# Designing a nanobody against a Lar family protein

The target is a Lar family restriction alleviation protein from Lachnospiraceae.

Target sequence: MEKWLDNLKKISNGRKAGKCPFCNGVNTDYKCTIVVPESRLGYMNIWCNDCKKAFHVSRMQVPEDMKTDGEIPKDIKY

Starting nanobody, numbered sequentially: QVQLVESGGGLVQAGGSLRLSCAASRRIISVMPMAWFRQAPGKEREFVAKISWNGGSTTYGDSVKGRFTISRDNAEYLVYLQMDSLKPEDTAVYYCAAAWLFTTSTDEEFFEYWGQGTQVTVSS

Modelled complex:
């Protein structure tokens, strides 16, 4: 949880996932999923494509400019 | 698991002041907007005040503007609600709540973590 603090801040400020806090690689990504379209209640996953570590943000309001397309890799570990 | 524990509630006469505290168990709170909500008996829970994760922005419900002040101390994982010029209609259970930093709404559905509440009773 706390290892992903800087990544959460970078997504908030610049919509970039930043460096992986475990392997320090830059091959990271995120995706939001909207559950309730009217309010934009949803969640976000952030992951590293190199080491497969991931973080889940539940119960958030998805901003209009955050990424909602693409696929979450099936082999990521939380 | 983020645990939130409110304290500082009690009985106070109208016109008086109280300071509520909310203690968080994890440093993840430092990237979470924090809010106070309140619920009077037989009423829906209502928004009182919100503070951004870094303390740079605050929002207040119309009924408390100018009387209540929300603040935070991220080094100690604390959030405060200073309540001045208290009125009997401020009588309620006050809840501390946390949301993720992406959330800008004051709607309670976006707040993931909640404390158990502290009673504030304002006598006339």
């Amino acid at each position: 949880m706390e290892k992903w603090l800087d990544n959460l801040k970078k997504i908030s400020n610049g919509r970039k996932a930043g460096k992986c806090p475990f392997c320090n690689g830059v091959n990271t990504d995120y995706k939001c999923t909207i559950v309730v379209p009217e309010s934009r209640l949803g969640y976000m996953n952030i992951w590293c494509n190199d080491c497969k570590k991931a973080f889940h943000v539940s119960r958030m309001q998805v901003p209009e400019d955050m990424k909602t397309d693409g696929e979450i890799p099936k082999d990521i570990k939380y | 698991q983020v645990q939130l524990v409110e304290s500082g509630g009690g009985l106070v006469q109208a016109g008086g002041s109280l300071r509520l505290s909310c203690a968080a168990s994890r440093r993840i709170i430092s990237v979470m907007p924090m809010a106070w909500f309140r619920q009077a008996p037989g009423k829906e829970r209502e928004f009182v005040a919100k503070i951004s994760w870094n303390g740079g922005s605050t929002t207040y419900g119309d009924s408390v503007k100018g009387r209540f002040t929300i603040s935070r101390d991220n080094a100690e994982y604390l959030v405060y609600l200073q309540m001045d010029s208290l009125k009997p209609e401020d009588t309620a259970v006050y809840y501390c709540a946390a949301a993720w930093l992406f959330t800008t709404s004051t709607d309670e559905e976006f707040f993931e973590y909640w404390g158990q509440g502290t009673q504030v009773t304002v006598s006339s």

Every structure and binding effect here is a computed estimate, not a measurement.

## 1. W53Y+E112A

Where does W53Y+E112A stand against the starting design, our first incumbent? Behind it in predicted binding. In CDR2, Trp53 rests against the target's Lys9, which the smaller tyrosine no longer holds. In CDR3, alanine cannot keep Glu112's hydrogen bond to target Ser58. Either loss could matter.

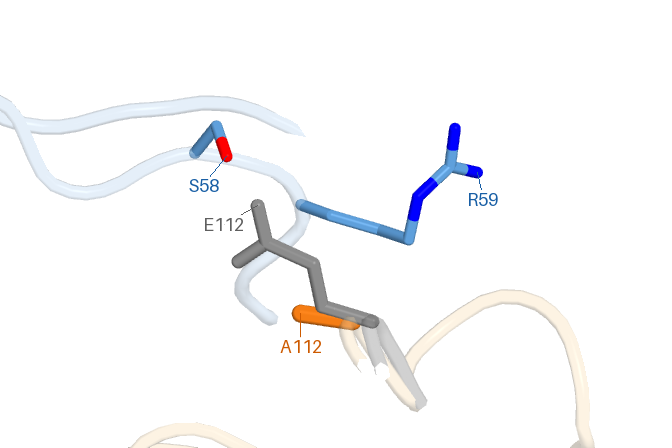
E112A beside Ser58 and Arg59, with the old side chain gray, the new one orange and target residues blue. The close-ups each come from a single predicted structure, whose polar contacts are dashed; the description keeps to bonds found in a majority of the models.

## 2. E109L+E112A

Would E109L+E112A improve our hit? No, it is a predicted setback. Leu109 keeps its backbone hydrogen bond to target Arg59, but removing both CDR3 carboxylates eliminates the bonds to target Ser39 and Ser58. These hydroxyls seem to favor polar partners.

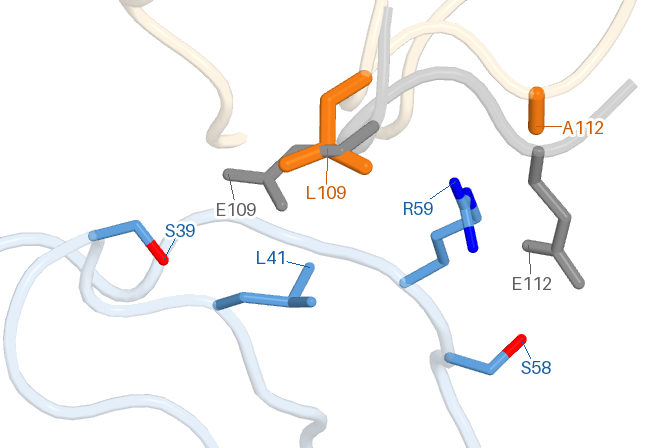
E109L+E112A near target Ser39, Ser58 and Arg59.

## 3. R27A+E112D

How does R27A+E112D compare in predicted affinity? It falls short. Ala27 in CDR1 still touches target Glu2, while the shorter Asp112 trades the bond to target Ser58 for a salt bridge with Arg59. The nanobody's Trp100 also loses target Leu8 and Phe55, possibly outweighing the new charge pair.

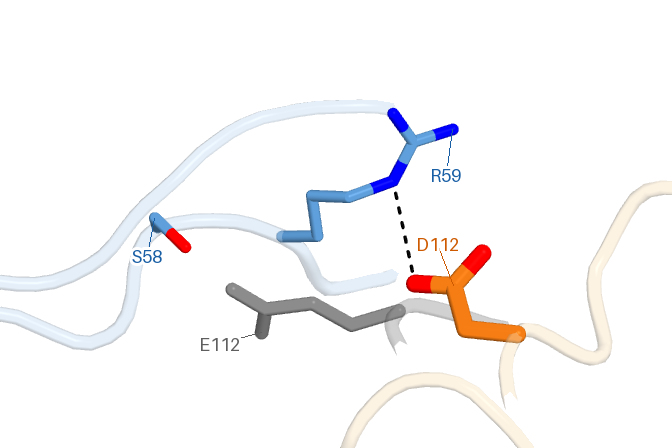
E112D beside target Ser58 and Arg59.

## 4. F110G

Where does F110G stand? Far behind in predicted binding. Phe110 in CDR3 nestles among the target's Ser39, Leu41, Met60 and Gln61. Removing this ring alone leaves the nanobody without a reliable placement, suggesting that it is an anchor.

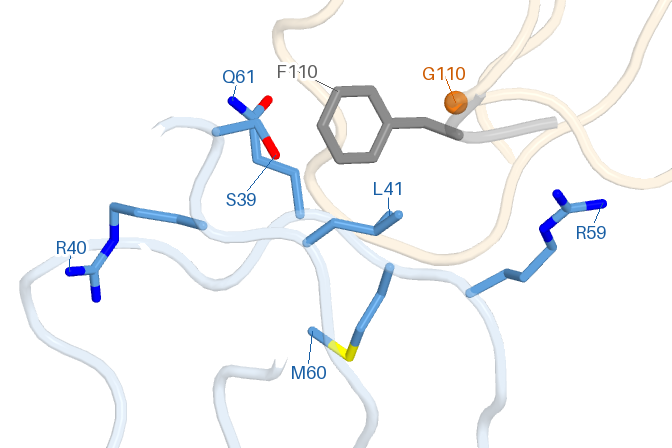
F110G near target Ser39, Leu41, Met60 and Gln61.

## 5. R26Q+L101H

Would R26Q+L101H be an improvement? No, the prediction is a major setback. Glutamine removes the charge that pairs CDR1's Arg26 with target Glu2. Histidine brings a polar ring where CDR3's Leu101 meets the target helix at Leu8 and Ser12. The modelled complex is too uncertain to separate their effects.

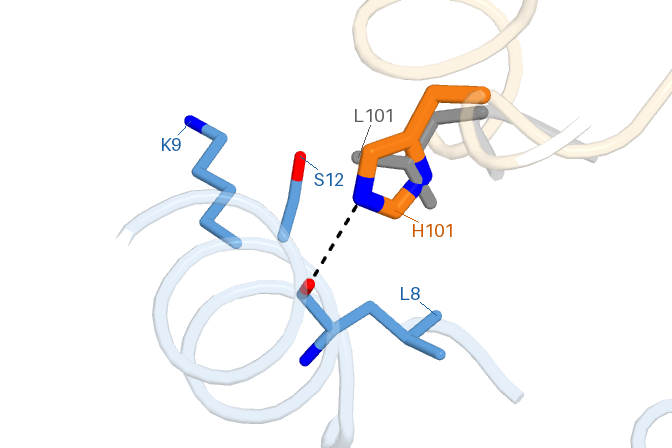
L101H beside target Leu8, Lys9 and Ser12.

## 6. R27I+L101E

How does R27I+L101E compare? Its predicted affinity falls short. Isoleucine replaces the arginine lying against target Glu2, and glutamate puts a charge where Leu101 meets the target's hydrophobic Leu8. Burying that charge could be costly, but no dependable binding geometry emerges to check this.

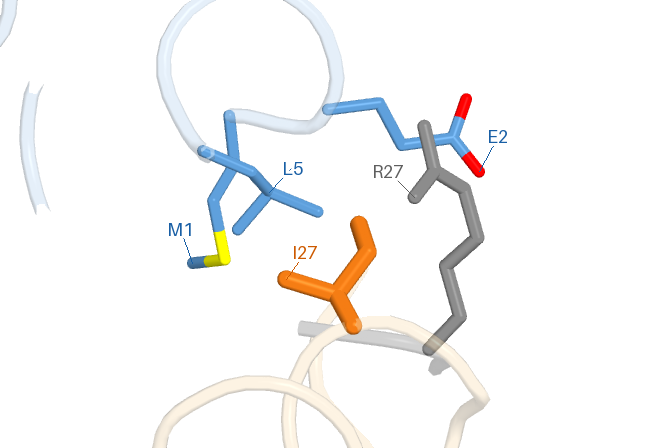
R27I near target Met1, Glu2 and Leu5.

## 7. I28V

Where does I28V stand? Ahead in predicted binding, making it the new incumbent. One carbon smaller, this CDR1 side chain keeps target Met1 and Leu5 and lets go of Glu2. The contacts do not explain the gain.

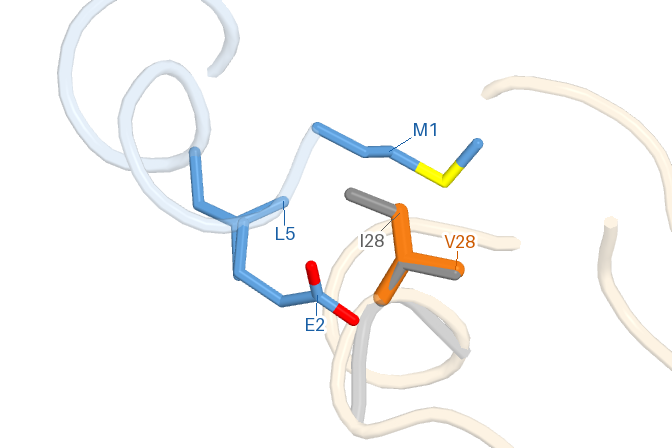
I28V beside target Met1, Glu2 and Leu5.

## 8. V28Y+P33N

Would V28Y+P33N improve on the valine mutant? Yes, it is a predicted improvement, and both substitutions carry forward. Tyr28 retains the target's Met1 and Leu5, reaches Glu2, Leu8 and Phe55, and hydrogen-bonds to Met1's backbone. An aromatic ring plausibly suits this largely hydrophobic patch. CDR1 position 33 has no lasting target contact before or after, but replacing proline could reshape the loop, so the credit cannot be assigned.

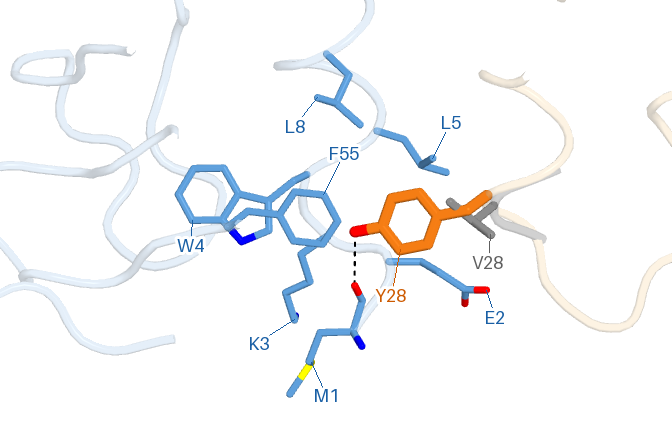
V28Y among target Met1, Glu2, Leu5, Leu8 and Phe55.

## 9. F102I+S105E

How does F102I+S105E compare? It trails the incumbent in predicted affinity. In CDR3, Ile102 keeps the target's Ser12, Met44, Met60, Pro63 and Met66 but lacks phenylalanine's reach to Leu8 and Ile11. Glu105 touches target Gln61 without serine's backbone hydrogen bond, and neighboring Thr104 loses its bonds to Gln61 too. Either disruption could be responsible.

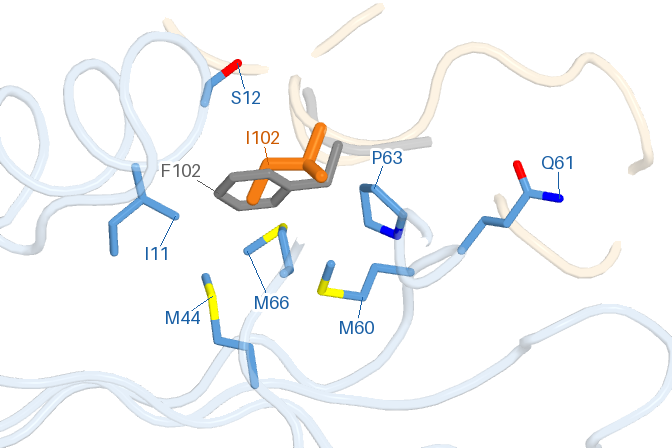
F102I near target Ile11, Met44, Met60, Pro63 and Met66.

## 10. R27N+F110T

Where does R27N+F110T stand? Behind in predicted binding. Asn27 stays against target Glu2 but loses arginine's backbone hydrogen bond. Thr110 only grazes target Leu41 and Arg59, and the nanobody's Glu109 releases target Ser39. Like glycine, threonine is probably too small to replace the ring.

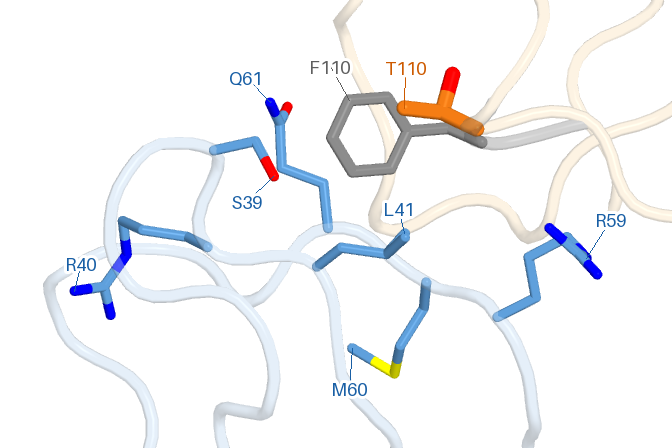
F110T near target Ser39, Leu41, Arg59 and Met60.

## 11. R26K+L101Y

Would R26K+L101Y improve our hit? No, predicted binding drops sharply. Despite keeping the positive charge, Lys26 loses the salt bridge to target Glu2. Tyr101 forms hydrogen bonds to the target's Ser12 and Leu8 backbone but gives up leucine's hydrophobic contact with Leu8. The nanobody's Trp53 and Phe102 also lose helix contacts, so the tyrosine may be crowding this surface.

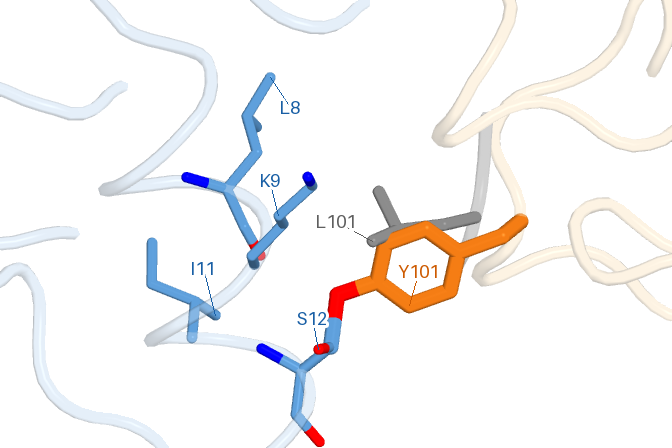
L101Y beside target Leu8, Lys9 and Ser12.

## 12. T103V

How does T103V compare? Its predicted affinity is lower. Valine has nearly threonine's shape without the hydroxyl, so this CDR3 residue loses its hydrogen bond to the target's Gln61 backbone and touches Met60 instead. The nanobody's Thr104 and Ser105 lose their backbone bonds to Gln61 as well, suggesting that the hydroxyl positions the whole stretch.

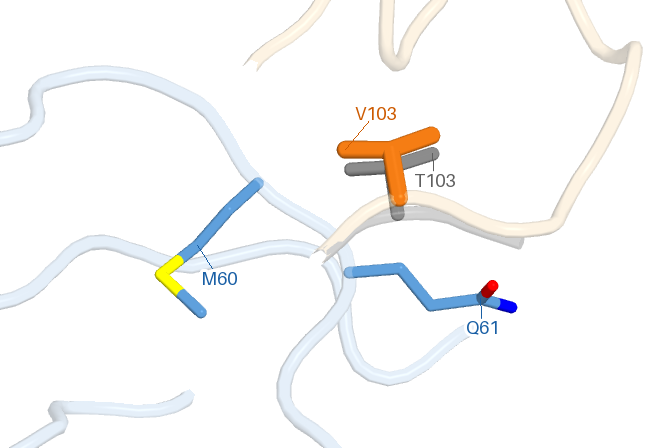
T103V beside target Met60 and Gln61.

## 13. R27L+Y28K

Where does R27L+Y28K stand? About level in predicted binding, so the incumbent stays. Leu27 loses arginine's hold on target Glu2. Lys28 gives up the target's Met1, Leu8 and Phe55 but keeps Leu5 and forms a salt bridge with Glu2, which may offset the losses.

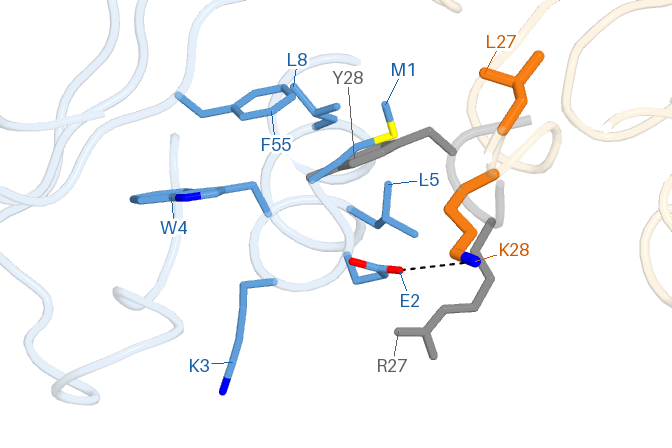
R27L+Y28K near target Met1, Glu2, Leu5 and Phe55.

## 14. R26G+F102I

Would R26G+F102I be an improvement? Yes, according to the prediction, and it becomes the incumbent. Gly26 gives up the salt bridge to target Glu2, and the neighboring contacts rearrange: Arg27 now bonds to the target's Met1 backbone, while Tyr28 leaves Met1 and bonds through its own backbone to Glu2. Glycine's flexibility may allow this shift.

Ile102 again loses target Leu8 and Ile11, while the nanobody's Leu101 gains target Lys9. Since F102I also appears in a weaker mutant, its partner substitution seems to matter, though neither is tested alone.

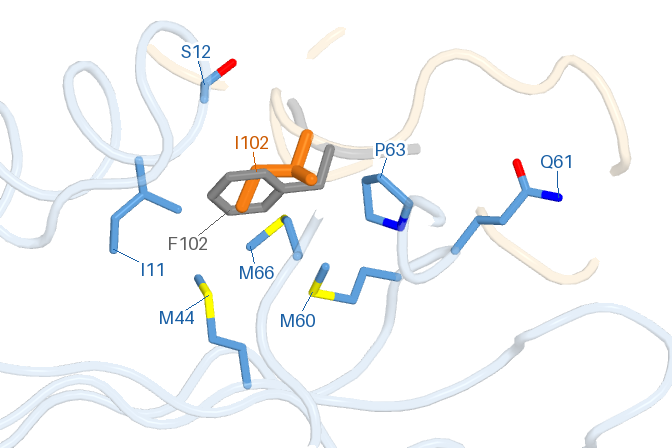
F102I near target Ile11, Ser12, Met44, Met60 and Met66.

## 15. Y28K+L101F

How does Y28K+L101F compare? It falls far short in predicted affinity. Tyr28 spans the target's Glu2, Trp4, Leu5, Leu8 and Phe55, with hydrogen bonds to the Lys3 and Trp4 backbone. Lys28 touches only Met1, this time with no salt bridge to compensate. Phe101 keeps target Leu8 and Ser12 but loses Lys9, and its bulk may add to the cost.

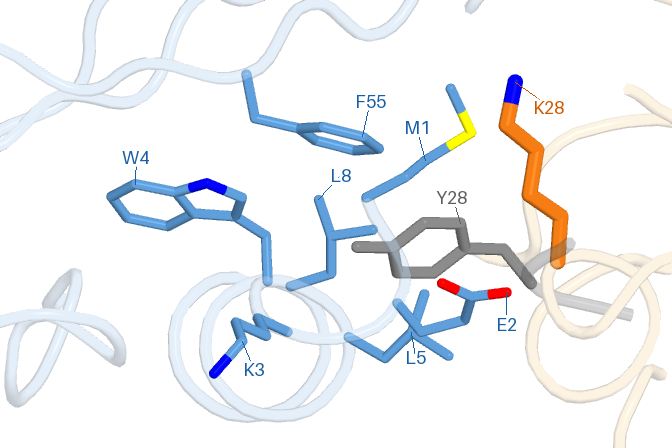
Y28K near target Met1, Glu2, Trp4, Leu5 and Phe55.

## 16. W53E+W100I

Where does W53E+W100I stand? Far behind in predicted binding. Trp53 lies against target Lys9, and CDR3's Trp100 covers target Leu8, Phe55 and Val57. Glutamate could in principle pair with the lysine, and isoleucine remains hydrophobic, yet no convincing complex emerges. Broad aromatic surface probably matters at one or both positions.

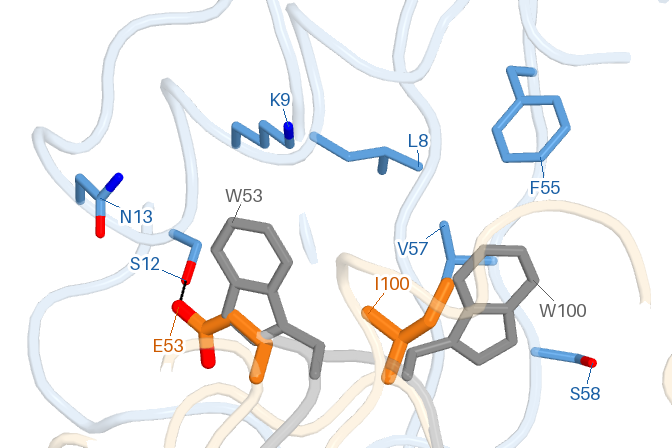
W53E+W100I near target Leu8, Lys9, Phe55 and Val57.

## What this target wants

The best design comes from mutant 14 and carries R26G+I28Y+P33N+F102I relative to the start. It has a confidently modelled interface and is predicted to bind far better than the starting nanobody.

Final sequence: QVQLVESGGGLVQAGGSLRLSCAASGRYISVMNMAWFRQAPGKEREFVAKISWNGGSTTYGDSVKGRFTISRDNAEYLVYLQMDSLKPEDTAVYYCAAAWLITTSTDEEFFEYWGQGTQVTVSS

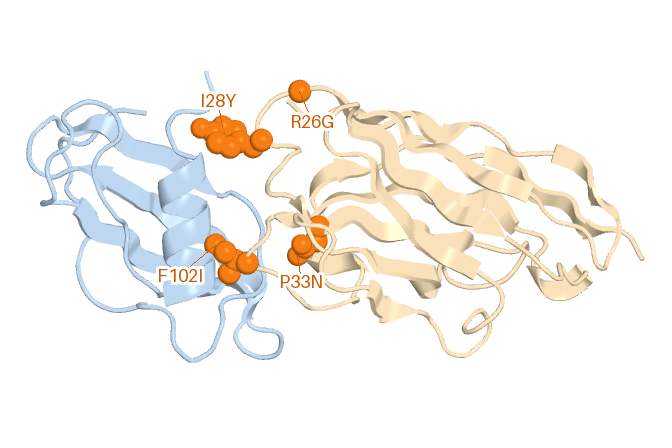
The final complex, with the target pale blue, the nanobody pale orange and side chains that differ from the start as orange spheres.

The predictions favor a hydrophobic interface led by CDR3. Phe110 supplies a ring against target Leu41 and Met60, Trp100 covers target Leu8, Phe55 and Val57, and Leu101 meets the target helix. Position 102 accommodates phenylalanine or isoleucine against the target's Met44, Met60 and Met66. Outside CDR3, the favored combination has Tyr28 along the target's N-terminal stretch, flexible glycine at 26, and Trp53 against target Lys9.

The favored polar contacts are specific: Thr103's hydroxyl to the target's Gln61 backbone, and Glu109 and Glu112 to target Ser39 and Ser58.

The clearest things to avoid are stripping the ring from 110 and removing the hydroxyl at 103. Replacing Leu101, Glu112 or either tryptophan also accompanies weaker predicted binding, though always alongside another substitution. A new salt bridge or hydrogen bond is no assurance of a predicted gain, especially when hydrophobic contact is lost with it.